Engineer: What surface does this nanobody cover on its target, a DUF2004 domain-containing protein from Clostridium?

Target: MNKSGIIKFLNENELSDIQEIEYKEGLVLRFFYDFDDVELDGAKAYSNEESDYEEESAEWYSEFFLPYLNDTAIDNVTDIVDELNEEFGVETQFISYDIDSSNYSYNEFVAVFFEGDKKIDIDDVMDELGL

Starting binder: DVQLVESGGGLVQPGGSLRLSCAASGRISDDWNTGWFRQAPGKEREFVVAILSNGVTIDAVSLEGRFTISRDNAKNTVYLQINSLRPEDTAVYYCASPDDNGNGRSLLSGRGAYWGQGTLVTVSS

Predicted starting complex, target first:
């Protein structure tokens, strides 16, 4: 498995602050998707249009704004990972964490990268790591 | 009411090695989450390496494996071994521990952690 190539690919696709987490098999990386102003403005516009809640109320954040951002990040990371998997001949599973209304400029991810003859489940990885 | 004290910083030449210590006191468990961060002049504090209570280590990939964390539970001390020192490693090094019930994730994010006052490492070219 080409670890340095995978890390370079993630950096080139603007995923940030990449960390390696020690694990018994596969490559486990933690990284961040940083939202740009267009994405943030889009989430705000969506939330104001689709919601009857007052802007920046607790319900506005929890039911519209933060889920929209989380979905945006997941969609983009999925696309990056799909291209990575094809280029490097690996499989990937990942989780995303909930976004905090007090700090929503990025979304945090943990991913496991492995070769296709292995059976690795990200939920088992996260349970074993205690994360 | 956890207190962390870093030591071992100093002036080193490029290519050298240095070992930093973080002594913990107060209400601390035998197996504790802890990690190292650093802050270079004019830069934000950045994550270096951590060791979780279960022994799992997490490393910043940009540092190319030159930084190794270890823990001595008998001394309530965590060490940072820095090898192949470069001028860009010049920074104040801080150890940190989370203030929540063993959740290593808050340590990795730098939130809600107890911090030492730091120890300065200077790498002169």
């Amino acid at each position: 498995m080409n670890k340095s190539g995978i890390i370079k690919f993630l950096n080139e696709n603007e995923l940030s602050d990449i960390q390696e987490i020690e694990y018994k098999e596969g490559l486990v990386l933690r990284f961040f998707y940083d939202f740009d102003d267009v994405e943030l403005d889009g989430a705000k516009a969506y939330s104001n249009e689709e919601s009857d809640y007052e802007e920046e109320s607790a319900e506005w954040y929890s039911e519209f704004f933060l889920p929209y951002l989380n979905d945006t990040a997941i969609d983009n990371v999925t696309d990056i990972v799909d291209e990575l998997n094809e280029e490097f001949g690996v499989e990937t599973q990942f989780i995303s964490y909930d976004i905090d209304s007090s700090n929503y400029s990025y979304n945090e991810f943990v991913a496991v990268f492995f070769e296709g003859d292995k059976k690795i489940d990200i939920d088992d990885v996260m349970d074993e790591l205690g994360l | 009411d956890v207190q962390l004290v870093e030591s071992g910083g100093g002036l080193v030449q490029p290519g050298g090695s240095l070992r930093l210590s973080c002594a913990a006191s107060g209400r601390i468990s035998d197996d504790w989450n802890t990690g190292w961060f650093r802050q270079a002049p004019g830069k934000e504090r950045e994550f270096v390496v951590a060791i979780l209570s279960n022994g799992v280590t997490i490393d910043a990939v940009s540092l190319e494996g030159r930084f190794t964390i270890s823990r001595d539970n008998a001394k309530n001390t965590v060490y940072l071994q820095i090898n192949s020192l470069r001028p860009e490693d010049t920074a104040v090094y801080y150890c940190a521990s989370p203030d929540d019930n063993g959740n290593g994730r808050s340590l990795l994010s730098g939130r809600g952690a107890y911090w030492g006052q730091g120890t300065l490492v200077t790498v002169s070219s």

Analyst: An acidic strand, the neighbouring sheet and the C-terminal tail. Numbering is sequential along each chain. The binder's CDR2 pairs backbones with target E20 and E22, while CDR3 reaches target R30, Y97 and E108. All structures and binding changes here are computed, not measured.

Engineer: Take L52I, V56F and S109G. Binder L52 grazes target L129 and L131, V56 rests on L129, and S109 brushes R30. Is the prediction better, worse or a tie?

Analyst: Far worse. I52 meets target L131 and F56 meets E22 and L129, so the contacts don't explain the drop.

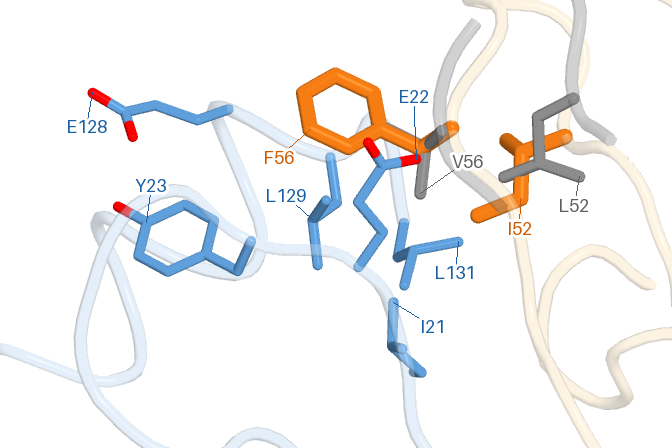
V56F and L52I near target E22, L129 and L131, with old side chains gray, new ones orange and target residues blue. The close-ups each come from a single predicted structure, whose polar contacts are dashed; the text follows the consensus of the predictions, so the two can differ.

Engineer: What verdict on L52F, N54F, L108H and R111K? Binder L52 grazes the tail, N54 hydrogen-bonds to target L129's backbone, L108 lies against R30, and R111 bonds to Y106.

Analyst: Unfavourable; predicted binding falls steeply. No reliable pose emerges, so no single swap can be blamed.

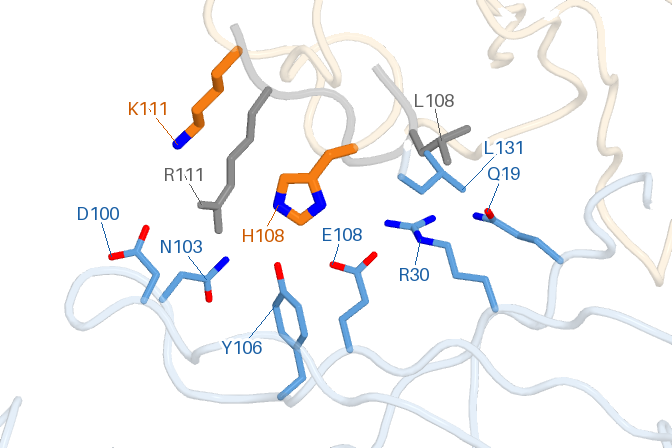
L108H and R111K overlaid on the baseline pose near target R30 and Y106.

Engineer: Suppose T57S, D59W, R105W and R111Q are present. Binder T57 and D59 pair with the strand, R105 touches target Y97 and salt-bridges E108, and R111 bonds to Y106. A poorer binder?

Analyst: No, a better one by prediction, and the new baseline. S57 keeps its backbone bonds, W59 adds packing on target E20 and E22, and W105 covers Y97, E108, V110 and L131. Q111 has no lasting contact. Buried aromatic surface and one less acid beside the acidic strand may outweigh the lost polar contacts.

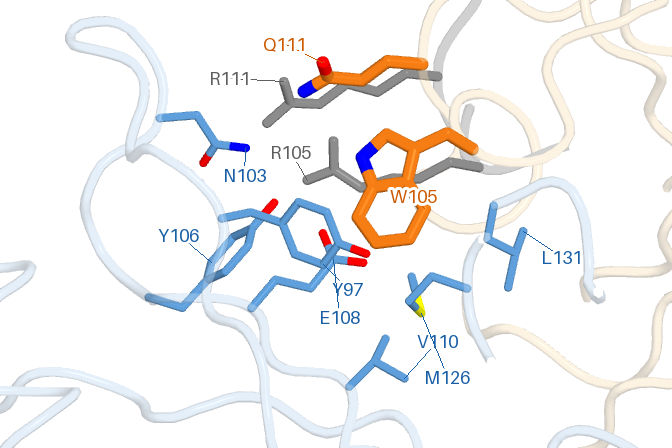
R105W and R111Q with target Y97, Y106, E108, V110 and L131.

Engineer: Tag L52Y, W59N and L108K. Binder L52 skims the tail, W59 lies on target E20 and E22, and L108 on R30.

Analyst: Much worse, as modelled. The pose shifts: Y52 meets target G42, K108 bonds to D34's backbone, N59 loses contact, and S57 drops a bond to E22. Disrupted strand pairing probably contributes.

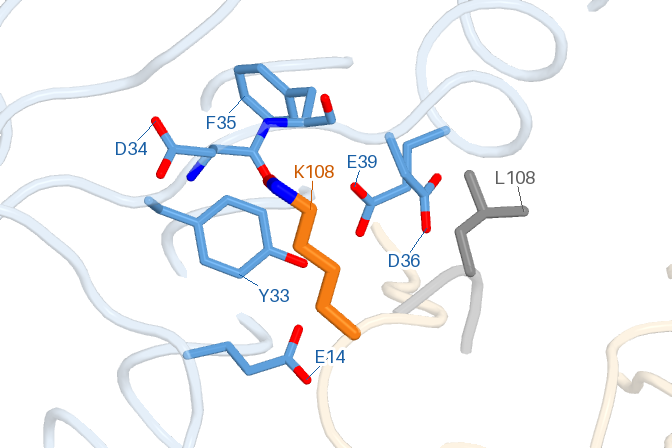
L108K near target D34, with the earlier binder overlaid on the variant's pose.

Engineer: Your verdict on L52I, I58A and L108P? Binder I58 sits against target I21, L52 by the tail and L108 on R30.

Analyst: Strongly unfavourable in the prediction, with no trustworthy pose. Alanine may leave I21 uncovered, and proline may distort CDR3.

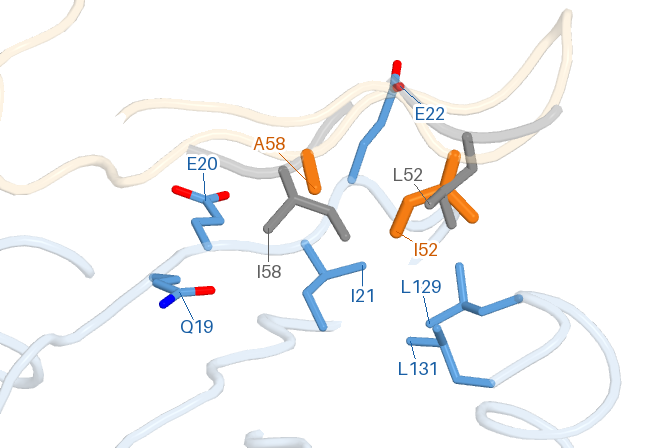
I58A and L52I overlaid on the baseline pose near target I21 and L131.

Engineer: Would N54V, W59H and L108D make it poorer? Binder N54 now just brushes target E128 and L129, W59 covers E20 and E22, and L108 meets R30.

Analyst: Yes, far poorer by prediction, and the pose is uncertain. Shrinking the ring at 59 could cost packing, though nothing isolates that.

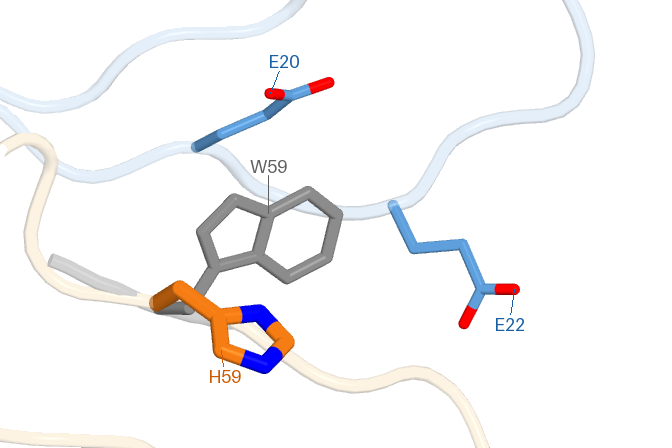
W59H overlaid on the baseline pose beside target E20 and E22.

Engineer: Tag V56T, S57G and L108G. Binder V56 touches target L129, S57 bonds to E22, and L108 touches R30.

Analyst: A predicted tie, so the baseline stays. T56 touches target E22 and L129, G57 keeps both backbone bonds, and G108 loses contact. Backbone pairing needs no side chain, which may explain why glycine is tolerated at 57.

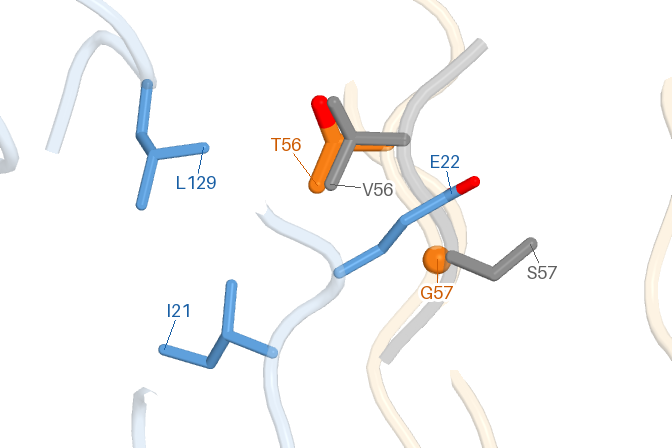
S57G and V56T with target I21, E22 and L129.

Engineer: What verdict for I58Y, G104W, W105V and L108E? Binder I58 meets target I21, G104 has no partner, W105 spans Y97, E108, V110 and L131, and L108 meets R30.

Analyst: Unfavourable; expected binding drops sharply, without a dependable pose. Valine probably cannot fill tryptophan's space, and the added aromatics may crowd their neighbours.

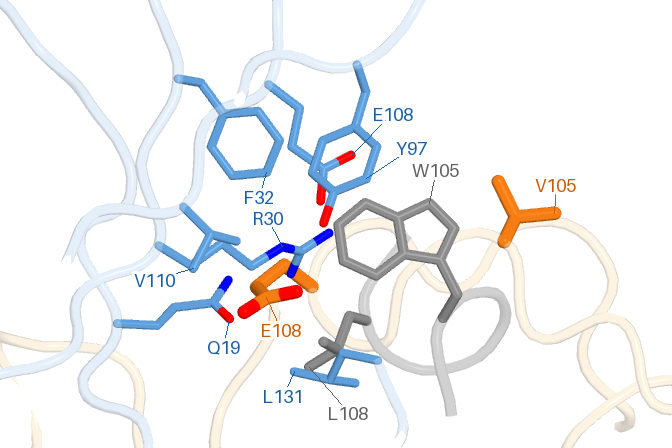
W105V and L108E overlaid on the baseline pose near target R30, Y97 and V110.

Engineer: Suppose W59L, S109T and Q111N. Of these, only W59 holds the target, at E20 and E22. Poorer?

Analyst: Yes, the model makes it much poorer. L59 keeps the backbone bond but loses the packing, T109 grazes target Y106, and N111 stays free. The missing broad ring is the likeliest cause.

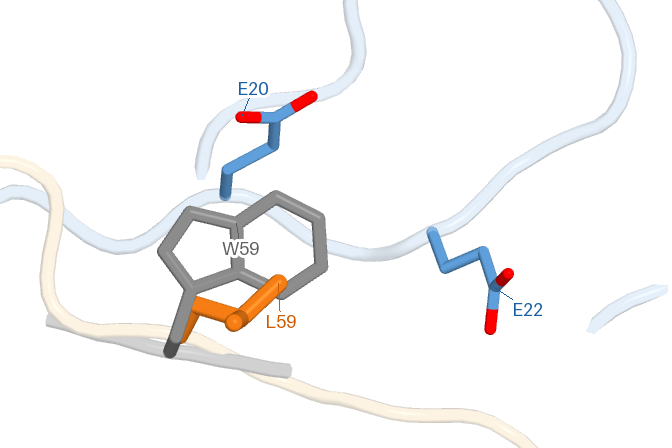
W59L beside target E20 and E22.

Engineer: Tag N54R, G104P and S109N. Binder N54 brushes target E128 and L129; the others have no steady partner.

Analyst: Better in the prediction, and all three enter the baseline. R54 bonds to the backbones of target D127 and E128 and rests on G130. P104 and the unchanged L52 both pack against L131, while N109 hydrogen-bonds to R30. Together they seem to secure the tail, where arginine's reach and charge suit the acidic surroundings.

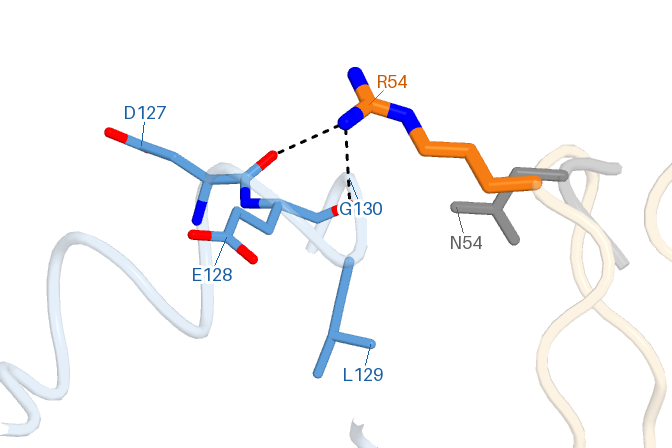
N54R with target D127, E128, L129 and G130.

Engineer: Your verdict on S57T, P104G and N109S? Binder S57 bonds to target E22, P104 touches L131, and N109 bonds to R30.

Analyst: Unfavourable; predicted binding falls far, and no pose is convincing. All three restore starting residues, plausibly giving up the L131 and R30 contacts and loosening CDR3.

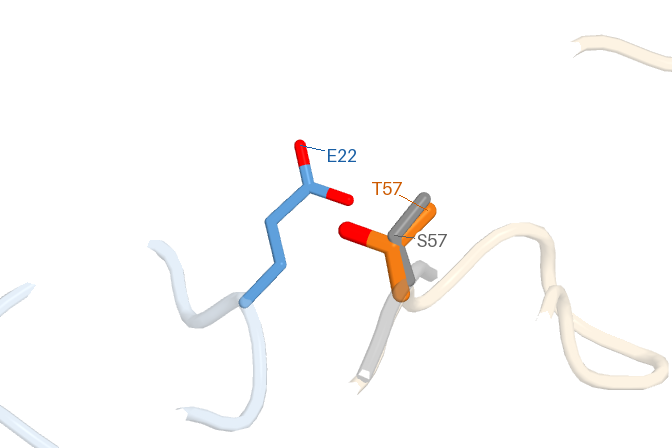
S57T overlaid on the baseline pose beside target E22.

Engineer: Would R54S, W59D and G112A make it poorer? Binder R54 holds the tail, W59 covers target E20 and E22, and G112 is free.

Analyst: Yes, much poorer as computed. S54 only skims target L129, and D59 puts negative charge beside E20. Binder L52 loses L131 and L108 loses a backbone bond to R30, though S57 gains a bond to E22. Repulsion and a looser tail probably both matter.

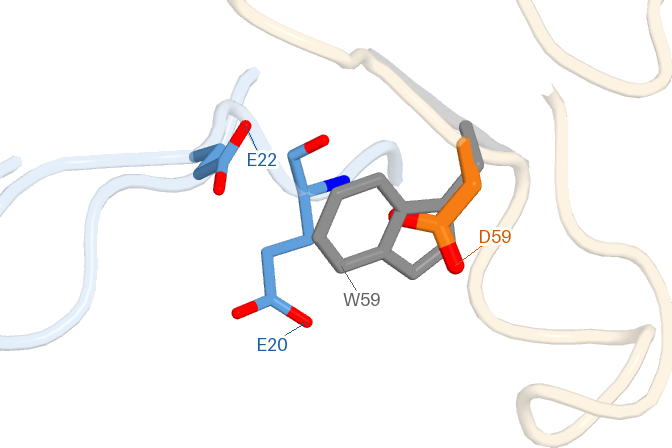
W59D beside target E20 and E22.

Engineer: Tag S57N, I58V and L108G. Binder S57 bonds to target E22, I58 meets I21, and L108's backbone bonds to R30.

Analyst: Far worse by prediction, with no credible pose. L108G appears in the earlier tie, so suspicion leans toward the strand swaps, although the baseline has since changed.

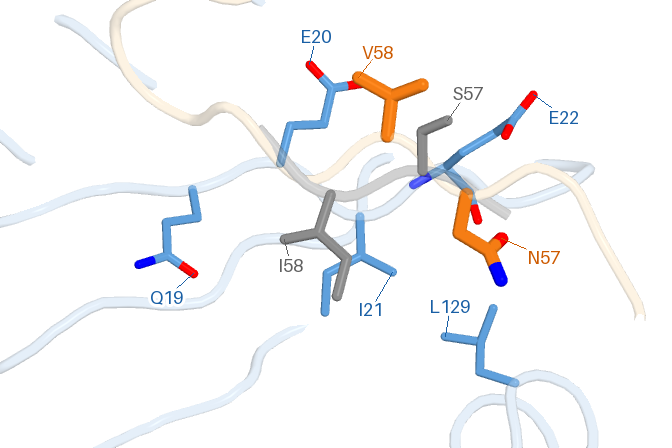
S57N and I58V overlaid on the baseline pose near target I21 and E22.

Engineer: What verdict on R54S, V56D and W59D? Binder R54 grips the tail, V56 touches target L129, and W59 covers E20 and E22.

Analyst: Heavily unfavourable in the model, and the pose is unresolved. Removing a positive charge and adding two acids likely repels this acidic surface.

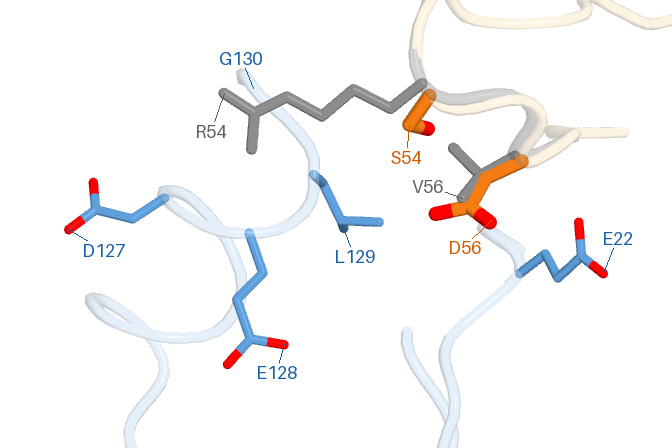
R54S and V56D overlaid on the baseline pose near target E22, E128 and L129.

Engineer: Suppose W59L, P104N, W105N and N109H. Binder W59 covers target E20 and E22, P104 meets L131, W105 now spans R30, Y97, M126 and L131, and N109 bonds to R30. Poorer?

Analyst: Yes, far poorer by prediction. L59 keeps only its backbone bond, N104 still touches target L131, and N105 retains just Y97. H109 gains F32, Y106 and E108, and L108 packs on R30, apparently too little to replace two tryptophans.

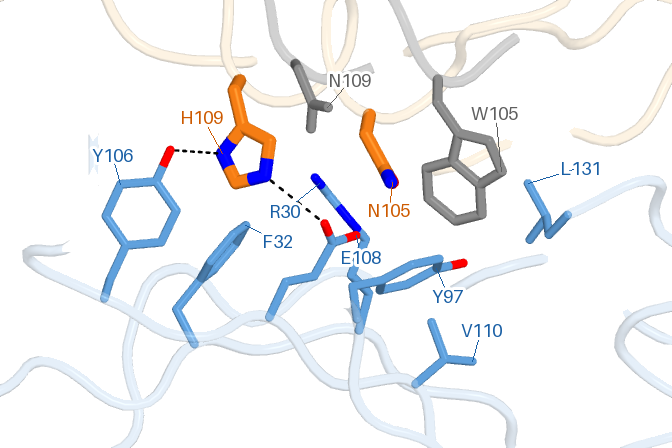
W105N and N109H with target R30, F32, Y97, Y106 and E108.

Engineer: Tag V56T, P98K and N101S. Binder V56 rests on target L129; the others make no lasting contact.

Analyst: Better, as predicted, and this becomes the baseline. T56 and S57 add packing on target E22, and W105 gains I21 and a hydrogen bond to Y97. Binder R54's bond to D127 and L108's to R30 disappear. K98 and S101 stay off the target but may reshape CDR3. V56T also features in the tie, so it cannot take sole credit.

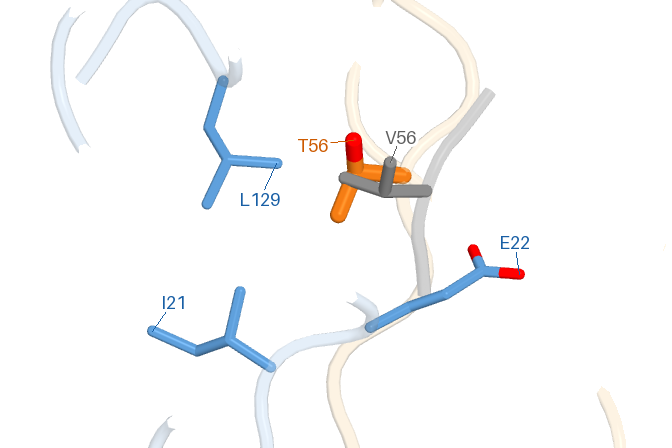
V56T with target I21, E22 and L129.

Engineer: Your verdict on G55Q, S57H and W59T? Binder G55 grazes target E22, S57 bonds to and rests on it, and W59 covers E20 and E22.

Analyst: Unfavourable; predicted binding drops a long way. Q55 makes no contact, H57 loses one bond to E22, and T59 loses the packing. Binder T56 gains a bond to L129's backbone but leaves E22, and R54 leaves G130. Thinner coverage of the strand is the probable cost.

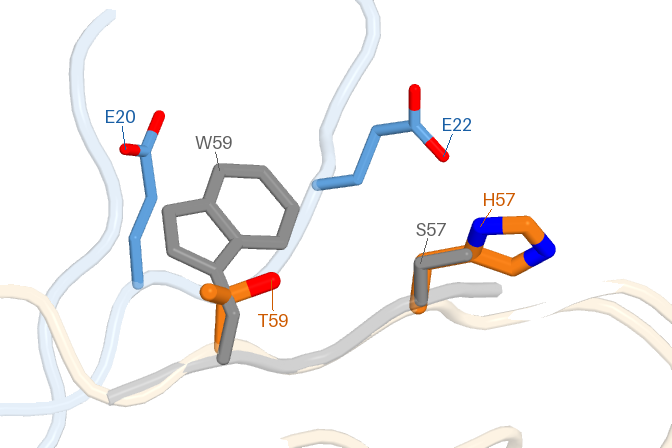
S57H and W59T beside target E20 and E22.

Engineer: Which design comes out best, and what does this target want?

Analyst: The baseline carrying N54R, V56T, T57S, D59W, P98K, N101S, G104P, R105W, S109N and R111Q. Its predicted binding is far better than the start's, with a confidently modelled interface.

Final binder: DVQLVESGGGLVQPGGSLRLSCAASGRISDDWNTGWFRQAPGKEREFVVAILSRGTSIWAVSLEGRFTISRDNAKNTVYLQINSLRPEDTAVYYCASKDDSGNPWSLLNGQGAYWGQGTLVTVSS

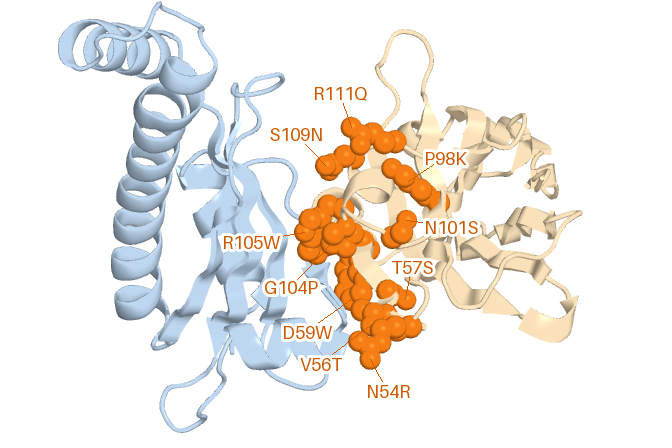
The final complex, with the target pale blue, the binder pale orange and changed side chains as orange spheres.

Analyst: The predictions favor backbone pairing with the target's I18–E22 stretch through binder 57, 59 and 61. They favor a small residue at 57, isoleucine at 58 against target I21, and tryptophan at 59 over E20 and E22. Framework F47 and V61, never swapped, pack on the same stretch.

A second tryptophan, at binder 105, suits the patch formed by target I21, R30, Y97, V110 and L131. Binder L52, R54, T56 and P104 hold the tail, and N109 offers a polar partner for target R30. The predictions argue against acids facing the acidic strand and against shrinking either tryptophan or I58. Because swaps come in groups, each single-position preference remains an inference.